Side-chain replacements in a minibinder against 3-hydroxyanthranilate 3,4-dioxygenase

The target was bacterial 3-hydroxyanthranilate 3,4-dioxygenase.

Target sequence: MAIQRPFNLNNWIEENRHLLKPPVGNQCVYKEAGDFIVMIVGGPNSRKDFHYNESEELFYQLQGDIVVRIVEDGKIVDIPIKEGDMFLLPARVPHSPQRTEGSVGLVVEKVREAKEDDGFMWFCEECNAKLYDEYFKLTDIVQQLPPIMDRFYSDEKKRTCASCGHVMEPPAAKK

Starting minibinder sequence: GISPNLEALYEYYASGNPDLEPEQLNDDEDDPDSYRLLVRYTDDDGKKQEVILDKEEIDDFIMFLRSLL

Predicted complex (target, then binder):
Amino acid sequence: MAIQRPFNLNNWIEENRHLLKPPVGNQCVYKEAGDFIVMIVGGPNSRKDFHYNESEELFYQLQGDIVVRIVEDGKIVDIPIKEGDMFLLPARVPHSPQRTEGSVGLVVEKVREAKEDDGFMWFCEECNAKLYDEYFKLTDIVQQLPPIMDRFYSDEKKRTCASCGHVMEPPAAKK
Amino acid sequence: GISPNLEALYEYYASGNPDLEPEQLNDDEDDPDSYRLLVRYTDDDGKKQEVILDKEEIDDFIMFLRSLL
């Protein structure tokens, strides 16, 4: 196996901007890496779900600003990450990126170990009460992720806040 | 551009429809480039649909799913 040679990331971004916007705004630049997941992530992409994993995530904004929403001490907190900023997200902190149009970020994650859980959770848009969560061991993203999103978004009971009655719309409802 | 199979699948998935049933097909277990992914769904008219993704389309679909992490 030949060792992949260095490449200029800024040149790569300019040549690949069409891959850094919807519907596919995420590119893994080292698909065969054994220890790291290294992604270049574009926008716009504003998430309603919060994601949980058991290892750290490194954020670096190459171009443009984003906000990452996190759960810190039981409260939802907005973390602005401006162009040129770095942010190390600790393990097991739920997070929801809010990526702006034209933004380009670097995200580095560790490859999951078999014992580690991933999770998704949703919070009421009006009062921040938790609506639903689900944890799983990520082994096959193709088989595992669509059913998880479907279990939440297809079920109006799960999307309805027990505290205030607000009903979260599925993301596609704005189509 | 995006293949028509992927474009249909992304539009269906983005609509919030719950019925995606991916199934991996292995034409030749010794050749990873022979892998295909069958994705079944029920469209807005209630009709059953299937798309079959080739290796390149599978890679794109995986990247789309990773954008949800």
């Amino acid at each position: 196996m030949a060792i992949q040679r260095p490449f200029n990331l800024n040149n790569w971004i300019e040549e690949n901007r069409h891959l850094l916007k919807p519907p596919v705004g995420n590119q893994c630049v080292y698909k065969e890496a054994g220890d790291f997941i290294v992604m270049i992530v574009g926008g716009p992409n504003s998430r309603k779900d919060f994601h949980y994993n058991e290892s750290e995530e490194l954020f670096y904004q190459l171009q443009g600003d984003i906000v990452v929403r996190i759960v810190e001490d039981g409260k939802i907190v907005d973390i602005p990450i401006k162009e040129g900023d770095m942010f190390l997200l600790p393990a097991r902190v739920p997070h929801s990126p809010q990526r702006t149009e034209g933004s380009v970020g670097l995200v580095v994650e560790k490859v999951r170990e078999a014992k580690e859980d991933d999770g998704f959770m949703w919070f009421c848009e009006e009062c921040n009460a938790k609506l639903y969560d689900e944890y799983f061991k990520l082994t096959d993203i193709v088989q595992q992720l669509p059913p998880i999103m479907d279990r939440f978004y297809s079920d109006e009971k799960k999307r309805t806040c027990a505290s205030c009655g607000h009903v979260m719309e599925p993301p596609a409802a704005k189509k | 551009g995006i293949s028509p199979n992927l474009e249909a699948l992304y539009e269906y998935y983005a609509s919030g429809n719950p019925d995606l049933e991916p199934e991996q097909l292995n034409d030749d277990e010794d050749d990873p480039d022979s892998y295909r992914l069958l994705v079944r769904y029920t469209d807005d008219d209630g009709k059953k649909q299937e798309v079959i993704l080739d290796k390149e389309e599978i890679d794109d679909f995986i990247m789309f799913l990773r954008s949800l992490l």

All structures and binding effects described here were predicted by computation, and none was measured in an experiment.

The starting design served as the first template, the best design so far against which a variant was compared. The first variant carried Glu7Leu, at a position in the binder's first helix with no stable target contact. Predicted affinity was essentially unchanged. Leu7 only grazed target Pro23, probably burying too little surface to matter.

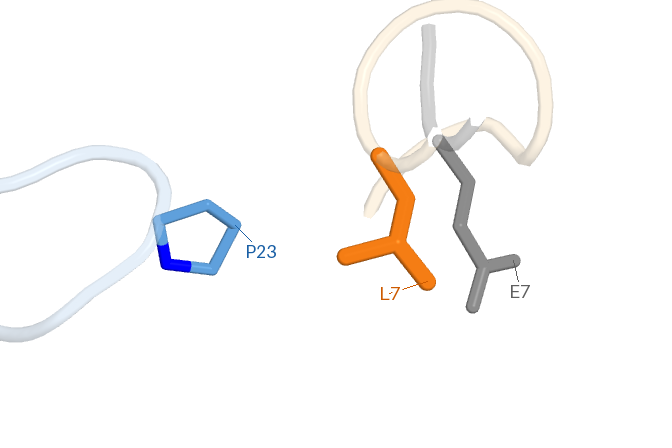
Glu7Leu beside target Pro23, with the old side chain in gray, the new one in orange and the target in blue. These views use one predicted model apiece and draw its polar contacts as dashes; a bond that most other predictions lack is treated as absent in the text.

Glu11Lys reversed the charge of another residue in that helix without a lasting target partner. The calculation showed no preference. Lys11 also found no partner, suggesting that charge here mattered little.

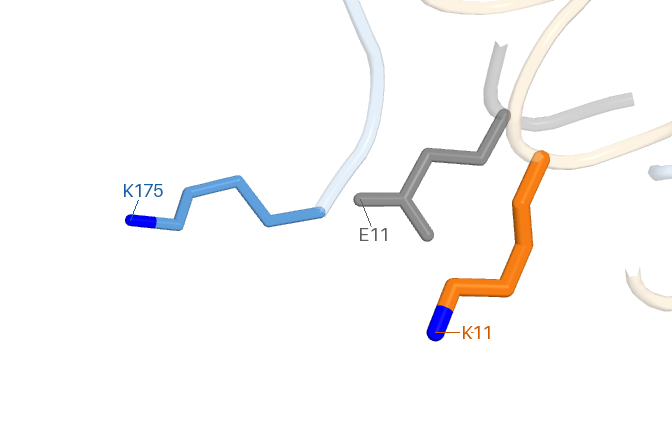
Glu11Lys shown with target Lys175.

Glu11Leu was then combined with two loop replacements, Pro18Asn and Leu69Asn. Pro18 had rested on target Asp150, and the terminal Leu69 among target His51, Phe120, Ile141 and Leu145. The variant was computed to be unfavorable. No reliable binding pose emerged, so the cause was uncertain, although polar asparagine would be a poor match for the largely hydrophobic surroundings of Leu69.

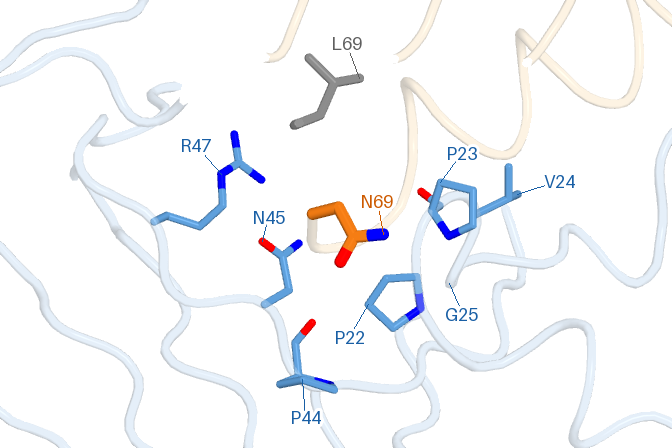
Leu69Asn superimposed on the template's pose, with target residues including Pro23, Val24, Asn45 and Arg47.

Another variant joined Leu37Pro in the second strand with Leu65Val and Leu68Phe in the second helix. Leu37 had touched target Val142; Leu65, target Ile141, Val142, Leu145 and Pro146; and Leu68, target Arg47 and Leu145. Predicted affinity fell. The binder could not be placed with confidence. Proline may have disrupted the strand, or the shorter valine may have left the hydrophobic patch underfilled.

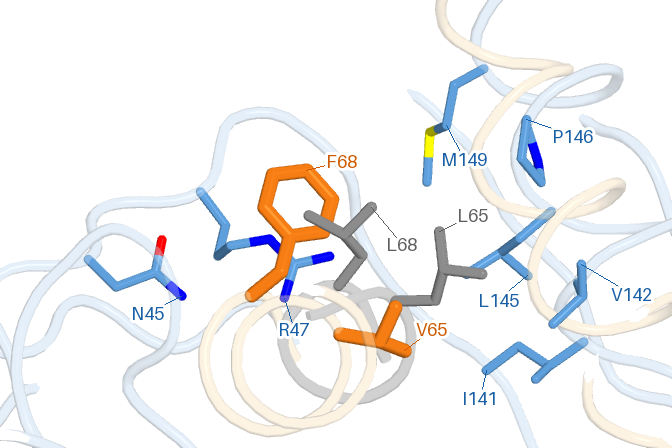
Leu68Phe and Leu65Val overlaid on the template's pose, near target Arg47, Ile141, Val142 and Leu145.

Pro22Ile and Arg66Gln came together. Pro22, in the first strand, had contacted target Val142 and Gln143, with a backbone hydrogen bond to the latter. Arg66, in the second helix, had touched target Ile37 and Ile141 and formed a salt bridge with target Glu109, close to target Arg112. The pair was computed to be neutral. Ile22 retained target Val142 and Gln66 retained target Ile141. Relief of repulsion between the arginines may have offset the lost salt bridge.

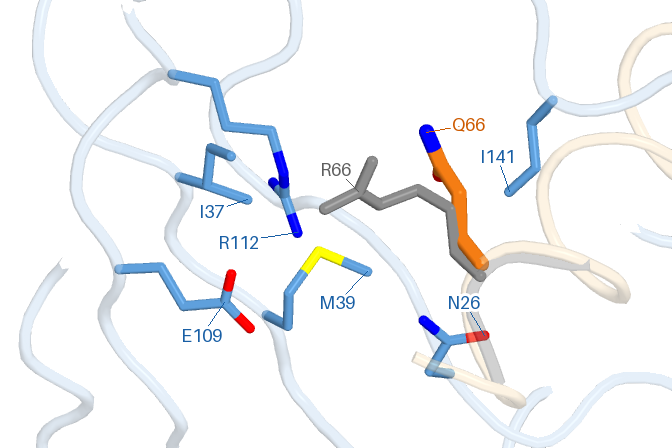
Arg66Gln among target Ile37, Glu109, Arg112 and Ile141.

Met63Gln and Leu68Glu both altered the second helix, where Met63 had lain against target Gln27 and Cys28, and Leu68 against target Arg47 and Leu145. Predicted affinity held steady. Gln63 made only faint contacts, while Glu68 formed salt bridges with target Arg47 and Lys174. These gains were perhaps cancelled by lost packing and the loss of the bridge from binder Arg66 to target Glu109.

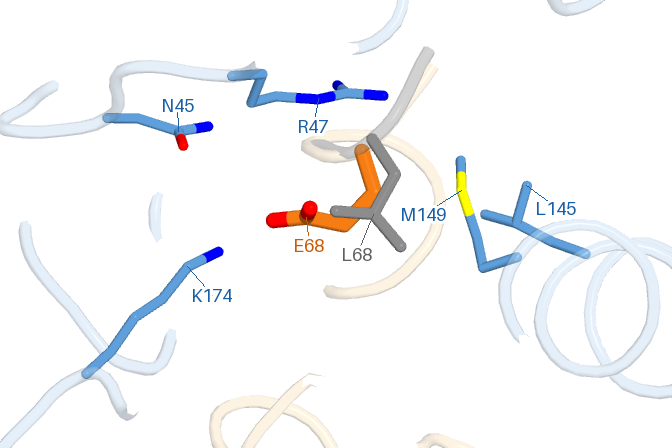
Leu68Glu with target Arg47, Leu145 and Lys174.

Pro18Lys, Pro22Gly and Ser67Tyr replaced the prolines facing target Asp150, Val142 and Gln143, along with a second-helix serine that touched target Asn26 and made backbone hydrogen bonds to target Asn45 and Arg47. The calculation strongly disfavored this variant. It yielded no dependable pose. Tyrosine may have been too bulky at position 67, and glycine may have loosened the first strand.

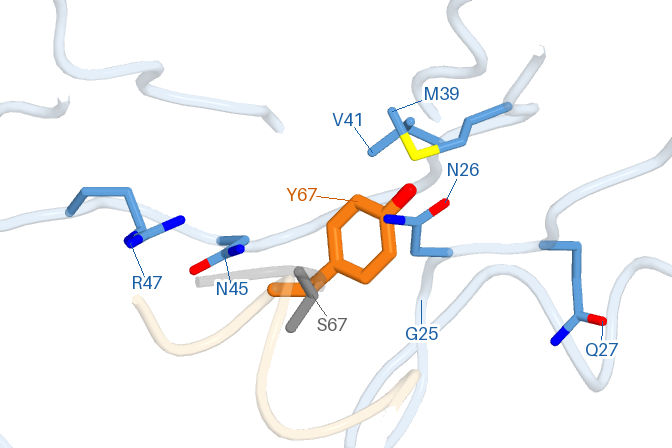
Ser67Tyr laid onto the template's pose, near target Asn26, Met39, Asn45 and Arg47.

Still on the starting template, Pro18Tyr was paired with Gln24Tyr. Pro18 had contacted target Asp150, whereas Gln24, in the first strand, had scarcely reached target Gln143. Predicted affinity rose sharply, and the variant became the template. Tyr18 spread across target Met149, Asp150 and Tyr153, while Tyr24 lay against target Asp140 and Gln143 and hydrogen-bonded to the aspartate. The rings apparently covered surface that the smaller residues had left open.

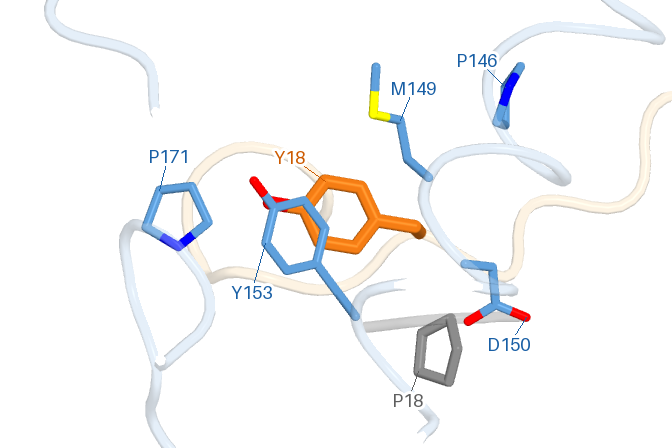
Pro18Tyr with target Met149, Asp150 and Tyr153, the old binder superimposed on the new pose.

Tyr24Gln next restored glutamine alone, in place of the ring against target Asp140 and Gln143. The reversal was computed to be unfavorable, so Tyr24 stayed. Gln24 merely brushed target Gln143, which implied that the tyrosine's packing and hydrogen bond made a contribution of their own.

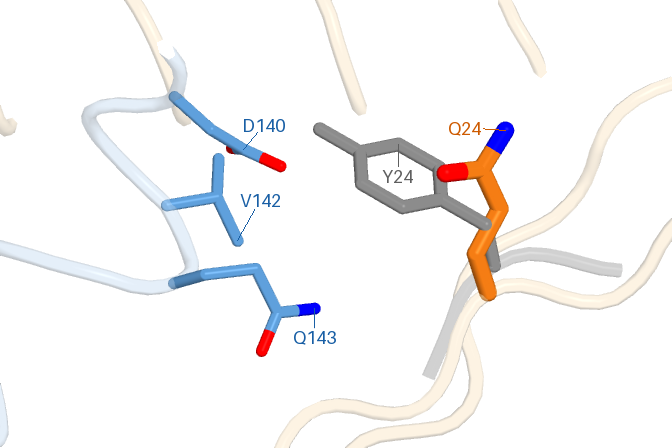
Tyr24Gln beside target Asp140, Val142 and Gln143.

Leu68Tyr replaced a residue that touched target Leu145 and made a backbone hydrogen bond to target Arg47. It was favored by the calculation and entered the template. Tyr68 kept the hydrogen bond but gave up the packing, while binder Arg66 regained contact with target Ile37. These contacts did not clearly explain the gain.

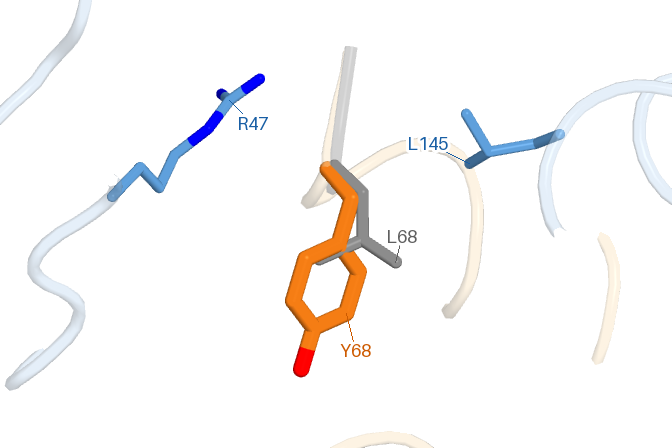
Leu68Tyr with target Arg47 and Leu145.

Tyr13Phe, Tyr24Ile and Leu69Thr followed. Tyr13, in the first helix, had touched target Pro146; Tyr24, target Asp140 and Gln143; and Leu69, target Arg47, His51, Phe120 and Ile141. Together the replacements lowered predicted affinity. Phe13 preserved its contact, but Ile24 made no steady one. Thr69 hydrogen-bonded to target His51 and Arg112 while losing target Phe120 and Ile141. Reduced packing at positions 24 and 69 was a plausible cause.

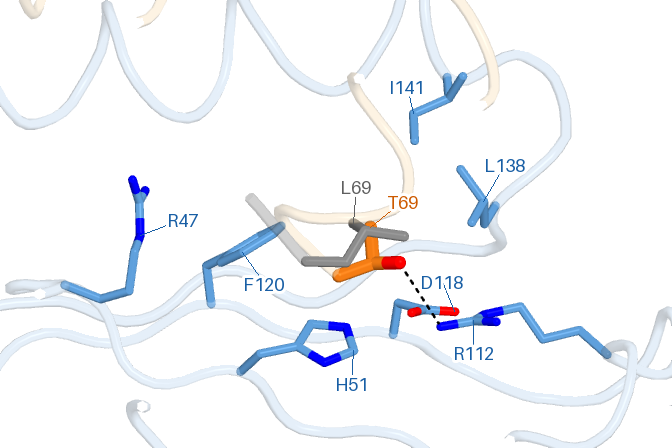
Leu69Thr among target His51, Arg112, Phe120 and Ile141.

In a variant carrying Asp19Lys, Leu37Val and Tyr68Leu, the outgoing residues were a loop aspartate grazing target Asp150, the leucine on target Val142 and the tyrosine bonded to target Arg47. The calculation disfavored the combination. Lys19 settled against target Asp150 and Leu68 against target Leu145, but Val37 hardly reached target Val142. Undoing the favored tyrosine probably accounted for part of the decline.

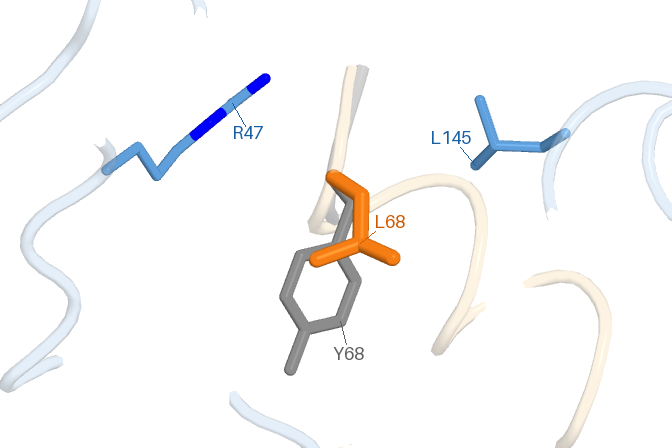
Tyr68Leu beside target Arg47 and Leu145.

Tyr18Lys alone exchanged the ring lying over target Met149, Asp150 and Tyr153 for a flexible, charged chain. Predicted affinity fell steeply. Lys18 touched the same residues, so the identity of its partners could not explain the result. A broad, rigid ring presumably fitted this surface better, even though lysine offered a charge opposite to that of the aspartate.

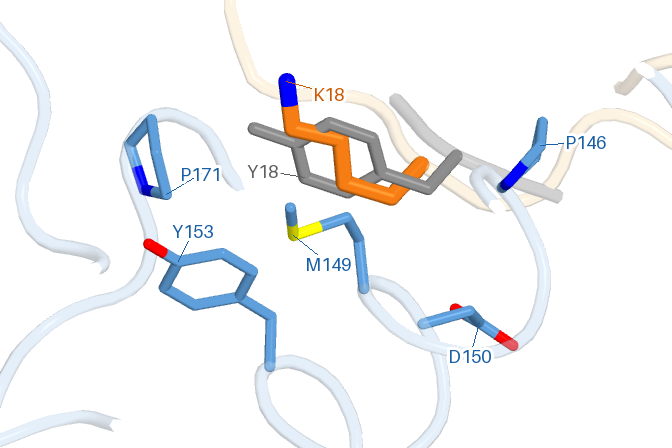
Tyr18Lys against target Met149, Asp150 and Tyr153.

Glu7Leu reappeared with Tyr10Met and Ser67Gly. Glu7 had lacked a stable partner, Tyr10 in the same helix had covered target Pro23 and Val24, and Ser67 had touched target Asn26. This set was computed to be favorable, and all three replacements passed into the template. Leu7 skimmed target Pro23, Met10 kept target Val24, and Gly67 lightly met target Asn26, Met39 and Arg47. Binder Tyr13 and Tyr18 also gained target Leu145 and Pro171, respectively. Less bulk at positions 10 or 67 may have let the binder settle differently, but neither change was tested alone.

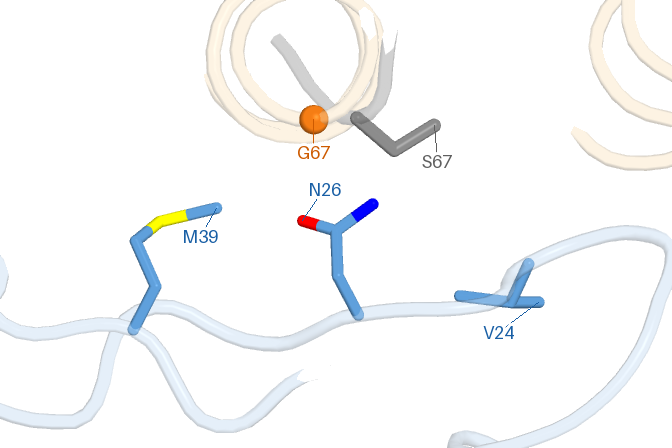
Ser67Gly near target Val24, Asn26 and Met39.

Pro22Val changed the strand residue resting on target Val142 and Gln143. It was neither favored nor disfavored, and proline was retained. Valine reached the same partners, suggesting that another compact nonpolar side chain could serve here.

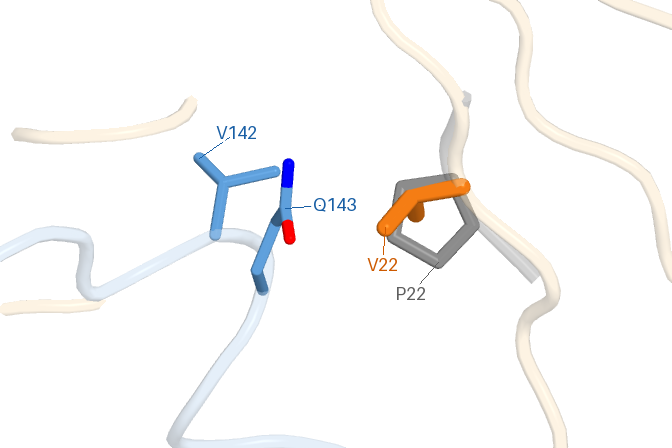
Pro22Val with target Val142 and Gln143.

Ser15Gly, Asn17Asp and Tyr18Pro altered the end of the first helix and the following loop. Ser15 had grazed target Pro171 and Ala172, Asn17 had made no steady contact, and Tyr18 had covered target Met149, Asp150, Tyr153 and Pro171. Predicted affinity dropped. Asp17 formed a salt bridge with target Lys174, but Pro18 reached neither target Tyr153 nor Pro171, a loss that probably outweighed the new charge pair.

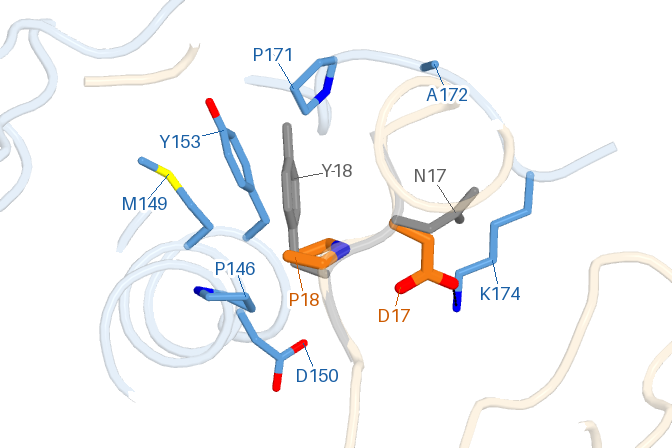
Tyr18Pro and Asn17Asp with target Met149, Asp150, Tyr153, Pro171 and Lys174.

Glu11Tyr was coupled with Tyr68Ile. In this template Glu11 touched target Pro23, and Tyr68 made its backbone hydrogen bond to target Arg47. The pair was computed to be strongly unfavorable. Both interactions persisted and Ile68 added packing against target Leu145, so the contacts offered no explanation. The result agreed with the earlier preference for Tyr68, although Tyr11 could also have contributed.

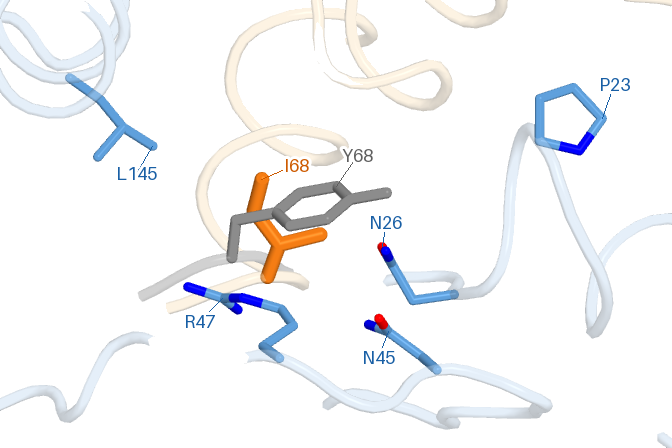
Tyr68Ile near target Asn45, Arg47 and Leu145.

Asn17His, Tyr18Leu and Asp44Glu all lay in loops. Asn17 had been without a stable partner, Tyr18 had spanned target Met149, Asp150, Tyr153 and Pro171, and Asp44 had just reached target Lys175. The variant was disfavored by the calculation. His17 and Glu44 made only glancing contacts, and Leu18 lost target Pro171, again suggesting that this site suited an aromatic ring.

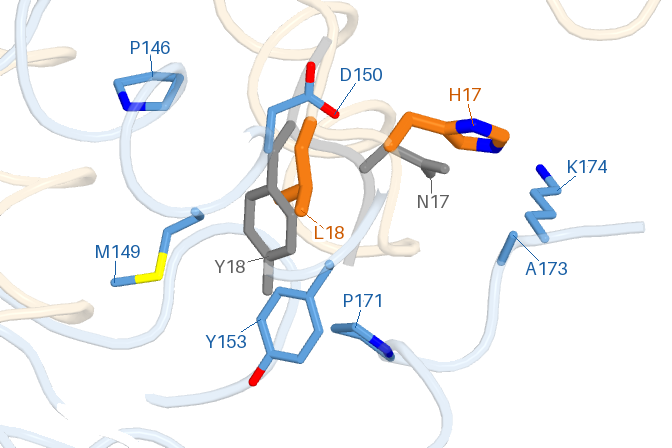
Tyr18Leu and Asn17His with target Met149, Asp150, Tyr153, Pro171 and Ala173.

The best design overall thus carried Glu7Leu, Tyr10Met, Pro18Tyr, Gln24Tyr, Ser67Gly and Leu68Tyr. The calculation strongly favored it over the start, and its interface was predicted with confidence.

Final minibinder sequence: GISPNLLALMEYYASGNYDLEPEYLNDDEDDPDSYRLLVRYTDDDGKKQEVILDKEEIDDFIMFLRGYL

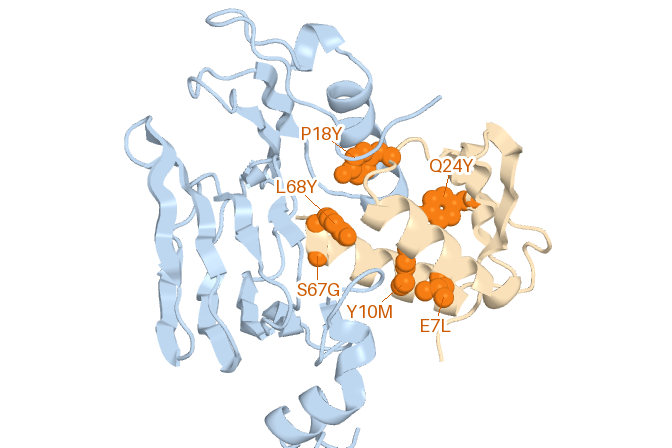
The final complex, with the target in pale blue, the binder in pale orange and side chains differing from the start as orange spheres.

Taken together, the predictions favored a hydrophobic center flanked by tyrosines. Binder Pro22, Leu37, Phe61, Ile62 and Leu65 covered the patch formed by target Ile141, Val142 and Leu145. Binder Tyr13 extended this cover to target Pro146, Leu69 reached target His51 and Phe120, and the first helix met target Pro23 and Val24. Single replacements supported tyrosine at three binder positions: 18, over target Met149, Asp150 and Tyr153; 24, hydrogen-bonded to target Asp140; and 68, beside target Arg47. Met10 and Gly67 were favored only as part of a group, while position 22 accepted valine as readily as proline.

The predictions argued most clearly against giving up those tyrosines, especially Tyr18. Less certainly, because the evidence came from combined replacements, they argued against bulk at position 67, a small polar residue at 69, proline in the second strand and shorter side chains at 37 or 65. Neither variant that introduced a salt bridge raised predicted affinity, so well-fitted packing appeared to matter more to this target than added charge.